# Shaping a minibinder for a Neptuniibacter nucleotidyltransferase domain-containing protein

Target sequence (possibly a single domain of the protein): MTNQQLAKQLGINTATLLDLQQILSTHLSSKNIVNAFGSRSRGNAKKFSDLDLCITGDSLSYTQLAKIKEELSESDIPIFVEVTQETDLSDSFKQAIKEDFINIPF

Starting binder, 76 residues: NPKNEENDEQIQKAAKKLKQRLKEINPGISSEKIDEFLEYIVETSDDPVEALRRYANMPDEELEIAFNKIIAKLRQ

Here is the predicted structure of the unmutated complex.
């Protein structure tokens, strides 16, 4: 999937997707995978819908996760980006969101 | 049309800041209620960017009261 196709699926412009990818690459390593889930991953985004992200792979410390959330919050990205990591989620919630997963490469 | 996209993006950025404040004040507020609040402000305001920013700059207690009042109004 191209960045143009991914941005369209998520209901964001390509500049926003690139800003997101740059922030992720600054804080995460090749041992991490980021997936979008929820309404934006299903192509059902509304104007104010969150972009919901799940980080998998190597576990992040509280401080590492907080830095990512802070940078997303202070960035020019025009929507709220909700970030969770897989290890913080209940098994039932993980199962509920897996079918929605769309990879965000970085 | 770049000007329409810029206006919509300004509304989204102002809404993002207000949403961030609400989630900080009370993390238990559902995303659905927050989005209803944001939509109400945009639909009822002559200047949605100004209105969203004004709410985002309220003290915590005043913002929470305003949020609860509007949500209650929307549910009758």
């Amino acid at each position: 999937m191209t960045n143009q196709q991914l941005a369209k699926q998520l209901g964001i412009n390509t500049a926003t997707l690139l800003d997101l990818q740059q922030i992720l690459s600054t804080h995460l390593s090749s041992k991490n995978i980021v997936n979008a889930f929820g309404s934006r991953s299903r192509g059902n985004a509304k104007k104010f819908s969150d972009l919901d992200l799940c980080i998998t792979g190597d576990s992040l410390s509280y401080t590492q996760l907080a830095k990512i959330k802070e940078e997303l919050s202070e960035s020019d990205i025009p929507i709220f980006v909700e970030v969770t990591q897989e290890t913080d989620l209940s098994d039932s919630f993980k199962q509920a969101i897996k079918e929605d997963f769309i990879n965000i490469p970085f | 049309n770049p000007k329409n996209e810029e206006n919509d993006e300004q509304i989204q950025k102002a809404a993002k800041k207000l949403k961030q404040r609400l989630k900080e004040i009370n993390p238990g507020i559902s995303s659905e209620k927050i989005d209803e609040f944001l939509e109400y402000i945009v639909e009822t305001s002559d200047d949605p960017v100004e209105a969203l920013r004004r709410y985002a700059n309220m003290p915590d207690e005043e913002l929470e009261i305003a949020f609860n009042k509007i949500i209650a109004k929307l549910r009758q």

The site centres on two target loops, one carrying K47, F48 and D50, the other running from S75 to F80, with target L72, S73 and E82 alongside. Binder helix 1 spans both loops, and helix 2 joins it around target F48. Below, residues belong to the binder unless marked as the target's.

Nothing here is measured: all structures and effects on binding are a model's predictions. Each step makes substitutions in the baseline, the best design so far.

## Helix 1 and the target's charged residues

Problem 1. Does E9V+Q12E+K23D improve or worsen binding?

Solution. It greatly worsens predicted binding, so the baseline stays. In the baseline, E9 rests on target P78, Q12 hydrogen-bonds to the backbone of target K47, and K23 forms salt bridges with target D50 and E82. The variant cannot be placed reliably, but an aspartate facing those acids would plausibly turn attraction into repulsion.

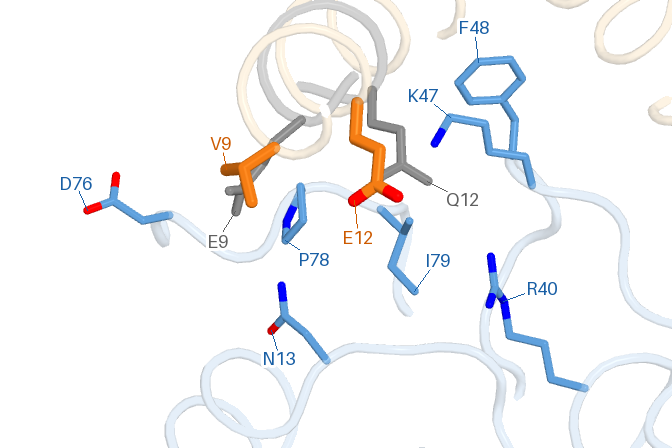
Q12E and E9V near target K47 and P78, with old side chains gray, new ones orange and target residues blue. In every panel, a dashed line is a polar contact in that particular model; the text goes by what most predictions agree on, which may be fewer bonds.

Problem 2. Weaker or stronger: the binder with K13E+K23E?

Solution. Much weaker, the model predicts. K13 originally lies against target D76 and P78, so both substitutions put negative charge where a lysine met an acid. Repulsion is a reasonable inference, though there is no dependable structure to check it against.

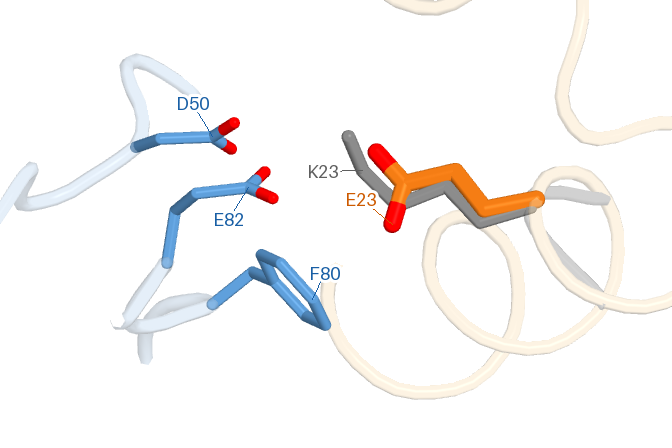
K23E, with the variant overlaid on the baseline's pose, near target D50, F80 and E82.

Problem 3. Would K19R+V42L be worth keeping?

Solution. No, predicted binding declines sharply. K19 bonds to the backbone of target F48, pairs with target D50 and leans on target F80, while V42 touches target F48. Both replacements keep the chemistry but add bulk, which may fit poorly. Their own contacts are uncertain.

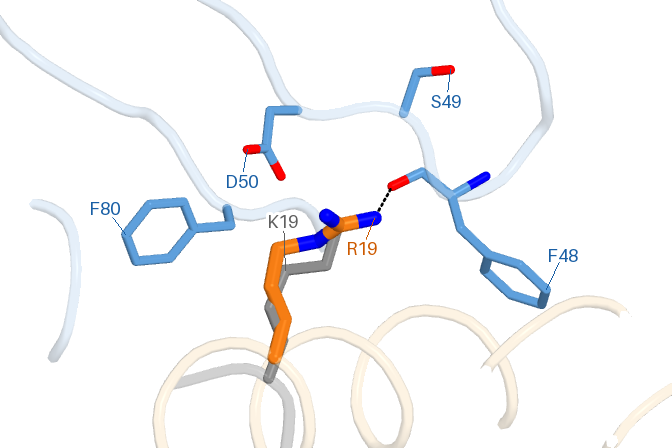
K19R beside target F48, D50 and F80.

## Both helices and the loops they face

Problem 4. Is it fair to say that Q20K+D35G+E39R outperforms the baseline?

Solution. No, it is predicted to underperform badly. K20 gains a salt bridge with target E74 but gives up Q20's hydrogen bonds to target S73. D35 and E39 both sit against target F48, whereas G35 loses contact and R39 only grazes it. The new charge pair apparently cannot repay these losses.

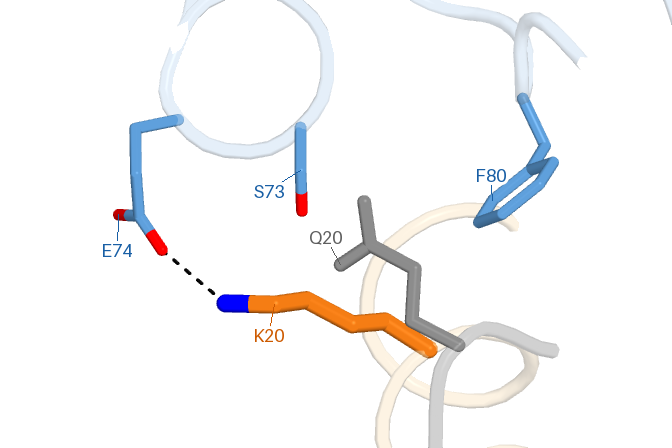
Q20K near target S73, E74 and F80.

Problem 5. Does K13G+E39Q+V42A help or hurt binding?

Solution. It hurts predicted binding severely. Unlike K13, G13 misses target D76 and hardly reaches target P78. Position 39 loosens its hold on target F48, although A42 still meets that residue. Thinner packing and glycine's poor helix propensity may both contribute.

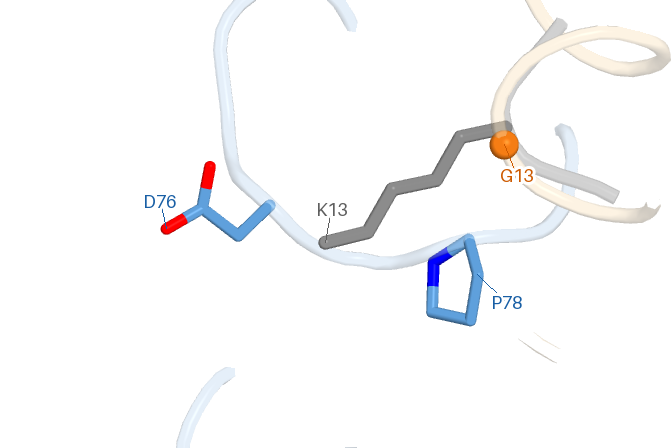
K13G beside target D76 and P78.

Problem 6. Is the binder weaker or stronger with Q12E+L38W?

Solution. Far weaker in the model, with no trustworthy placement on the target. Glutamate lacks the amide hydrogens Q12 can offer the backbone of target K47, and tryptophan may be too large for L38's place against target F48. Either could be responsible.

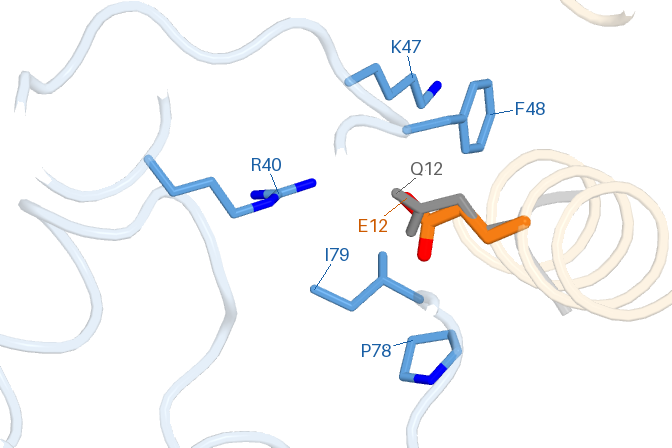
Q12E among target K47, F48 and P78.

Problem 7. If Q12L+K19R+L38Q were adopted, would binding benefit?

Solution. No, computed binding falls steeply. L12 packs against target K47, F48 and P78 but cannot make Q12's backbone hydrogen bond. R19 keeps the lysine's partners, and Q38 brings a polar amide to target F48 in place of leucine. The lost bond and the less hydrophobic packing are plausible causes.

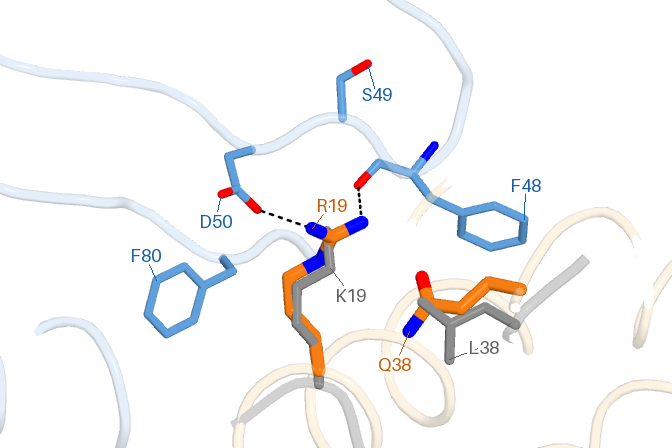
K19R and L38Q near target F48, D50 and F80.

Problem 8. Does S31D+L38F outperform the baseline?

Solution. No, it is predicted to underperform. S31 only brushes target D50, while D31 sets a negative charge near target D50 and E82, probably at a cost. F38 maintains the contact with target F48, but neighbouring E39 loses its own.

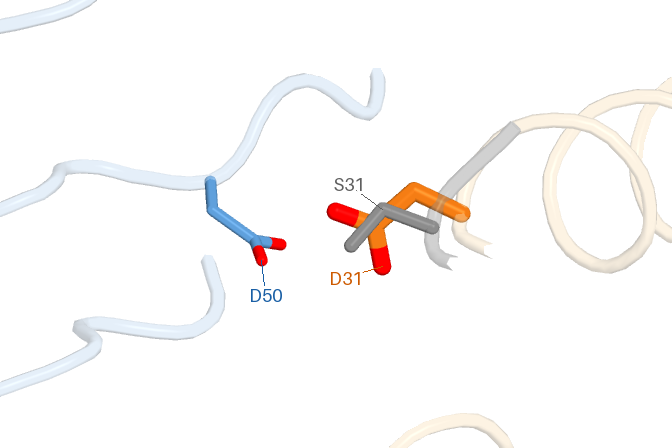
S31D next to target D50.

Problem 9. Does A15I+L38Y improve or worsen binding?

Solution. It worsens modelled binding greatly. Both larger side chains still meet target F48, and Q12 now does too, but E39 and V42 lose touch with it. The added bulk may hold that ring away from part of helix 2.

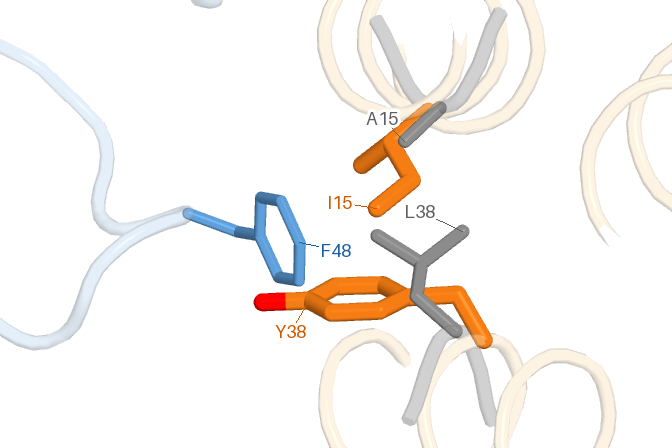
L38Y and A15I around target F48.

## Around target S73 and F48

Problem 10. Weaker or stronger: the binder with Q20E+N57K?

Solution. Stronger by prediction, and this becomes the baseline. E20 keeps Q20's hydrogen bond to the side chain of target S73 and its packing on target S73 and F80, but drops the backbone bond. K16 also loses its bond to the backbone of target S75. Position 57, in helix 3, has no lasting contact before or after. These contacts do not explain the gain.

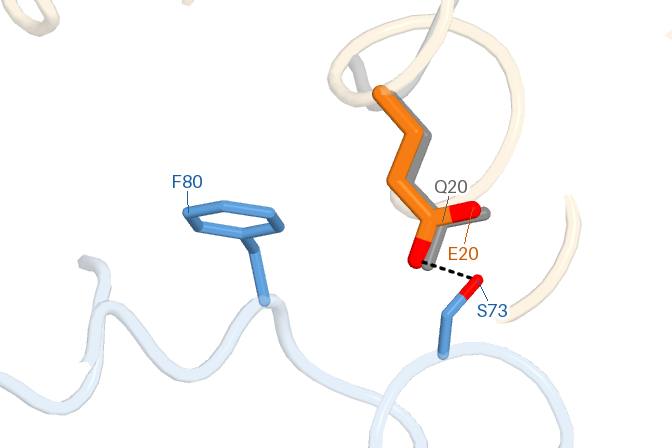
Q20E beside target S73 and F80.

Problem 11. Is K16S+E39D+V42I worth adopting?

Solution. No, expected binding drops far below the new baseline, and the bound arrangement is uncertain. K16 hydrogen-bonds to the backbone of target L72, S73 and I77, a network serine is probably too short to reproduce. The changes at 39 and 42, both in contact with target F48 in the baseline, may add to the loss.

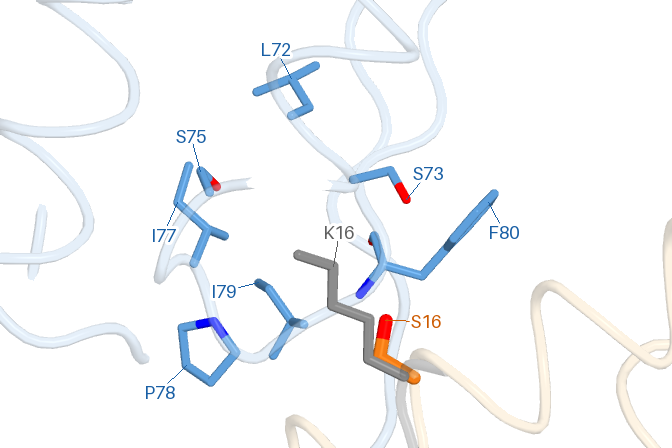
K16S near target L72, S73, I77 and P78.

Problem 12. Can A15S+D35S+E39Y be said to beat the baseline?

Solution. No, it trails far behind in predicted binding. Y39 reaches target K47 as well as target F48, but Q12 stops packing against target K47. S35 retains little of D35's contact with target F48, and S15 presents a hydroxyl where alanine was nonpolar, perhaps a poorer setting for the ring.

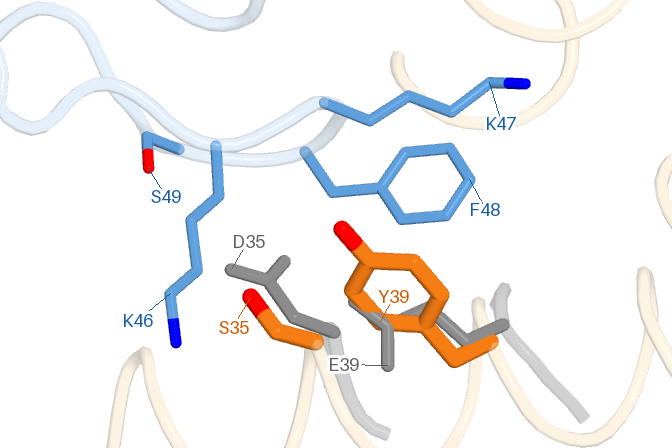
E39Y and D35S near target K47 and F48.

Problem 13. Does N7L+A15G+K17R improve or worsen binding?

Solution. It improves predicted binding, and all three substitutions join the baseline. K17 scarcely reaches target S73, whereas the longer R17 hydrogen-bonds to its backbone. G15 keeps only a trace of alanine's contact with target F48, and position 7 still has no steady partner. Meanwhile K23 loses its salt bridge to target D50, and D35 now sits near that like charge. The new bond may outweigh these costs, but no variant isolates it.

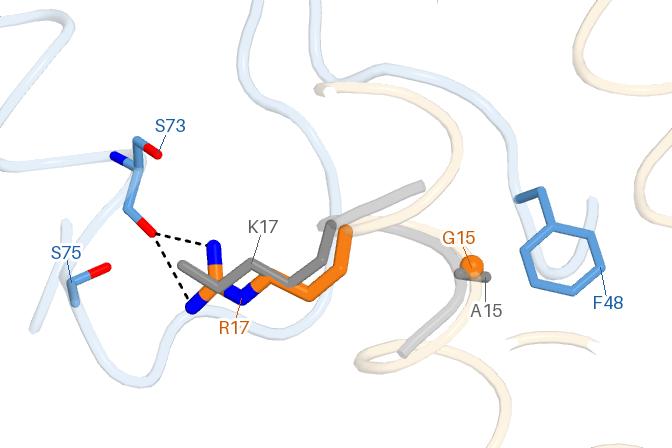
K17R and A15G with target F48, S73 and S75.

## Along the contact face of helix 1

Problem 14. Is binding weaker or stronger with D8E+K13A+K33T?

Solution. Neither: the prediction is about the same, and the baseline stays. E8 preserves D8's salt bridge with target K47. A13 still rests on target P78 and adds a backbone-to-backbone hydrogen bond there, while position 33 remains without steady contact. Largely preserved contacts may explain the tie.

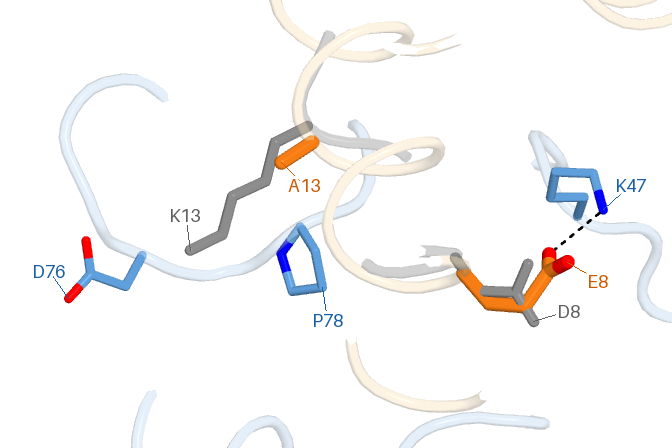
K13A and D8E near target K47, D76 and P78.

Problem 15. Would R17Y+E20T+K23N be worth keeping?

Solution. No, predicted binding declines heavily. Positions 17 and 20 lose their hydrogen bonds to target S73, and N23 gives up the lysine's contacts with target F80 and E82. K16 also lets go of target L72 and S73. New packing, by Q12 on target I79 and K16 on target F80, seems unable to replace this polar network.

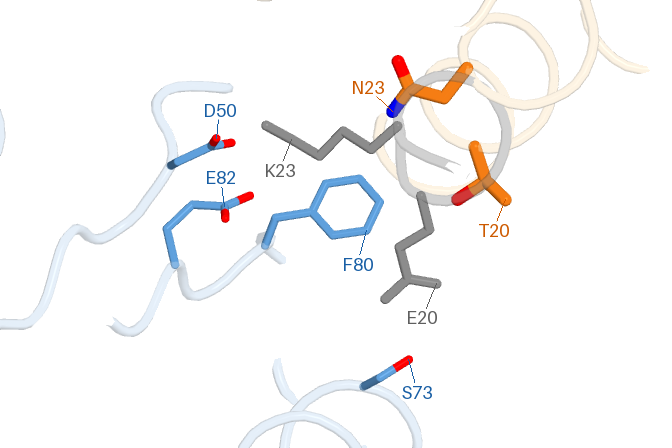
E20T and K23N near target S73, F80 and E82.

Problem 16. Is it fair to say that Q12E+E20D+K23R outperforms the baseline?

Solution. No, it is predicted to do much worse, and the model cannot position it with confidence. E12 may again forfeit the bond to target K47. D20 and R23 conserve charge but change reach, which could disturb their predecessors' links to target S73 and E82.

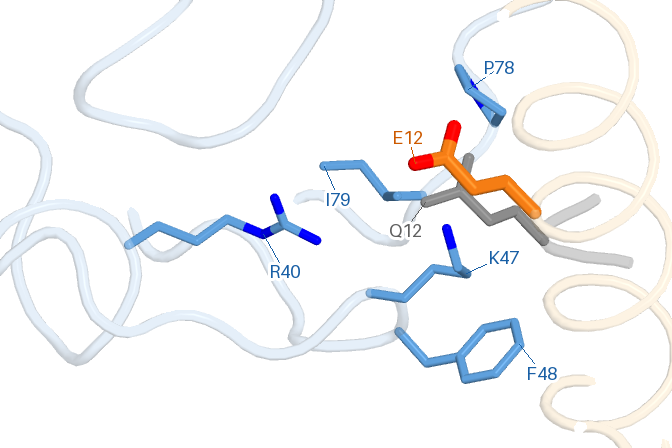
Q12E near target K47, P78 and I79.

## The whole interface

The best design comes from step 13 and carries N7L+A15G+K17R+Q20E+N57K. It is predicted to bind far better than the start, and its interface is modelled with confidence.

Final sequence: NPKNEELDEQIQKAGKRLKERLKEINPGISSEKIDEFLEYIVETSDDPVEALRRYAKMPDEELEIAFNKIIAKLRQ

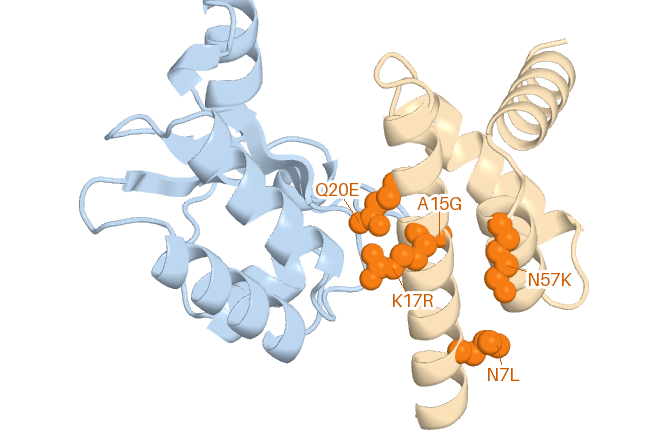
The final complex, with the target pale blue, the binder pale orange and side chains that differ from the start as orange spheres.

Because substitutions always come in groups, preferences at single positions are inferences. The predictions favor long polar side chains that reach the target's backbone: Q12 for target K47, K16 for target L72, S73 and I77, and R17 for target S73, whose side chain bonds to E20. They also favor complementary charge, with K19 and K23 facing target D50 and E82 while packing on target F80, and an acid at position 8 facing target K47. E9 and K13 cover target P78, though alanine appears tolerable at 13.

Around target F48, the predictions favor the moderately sized hydrophobic residues I11, L38 and V42, supported by D35 and E39, with glycine or alanine at 15. They disfavor acids at 23 or 31, aromatic or polar replacements at 38, loss of the glutamine at 12, and shorter side chains at 16, 20 and 23.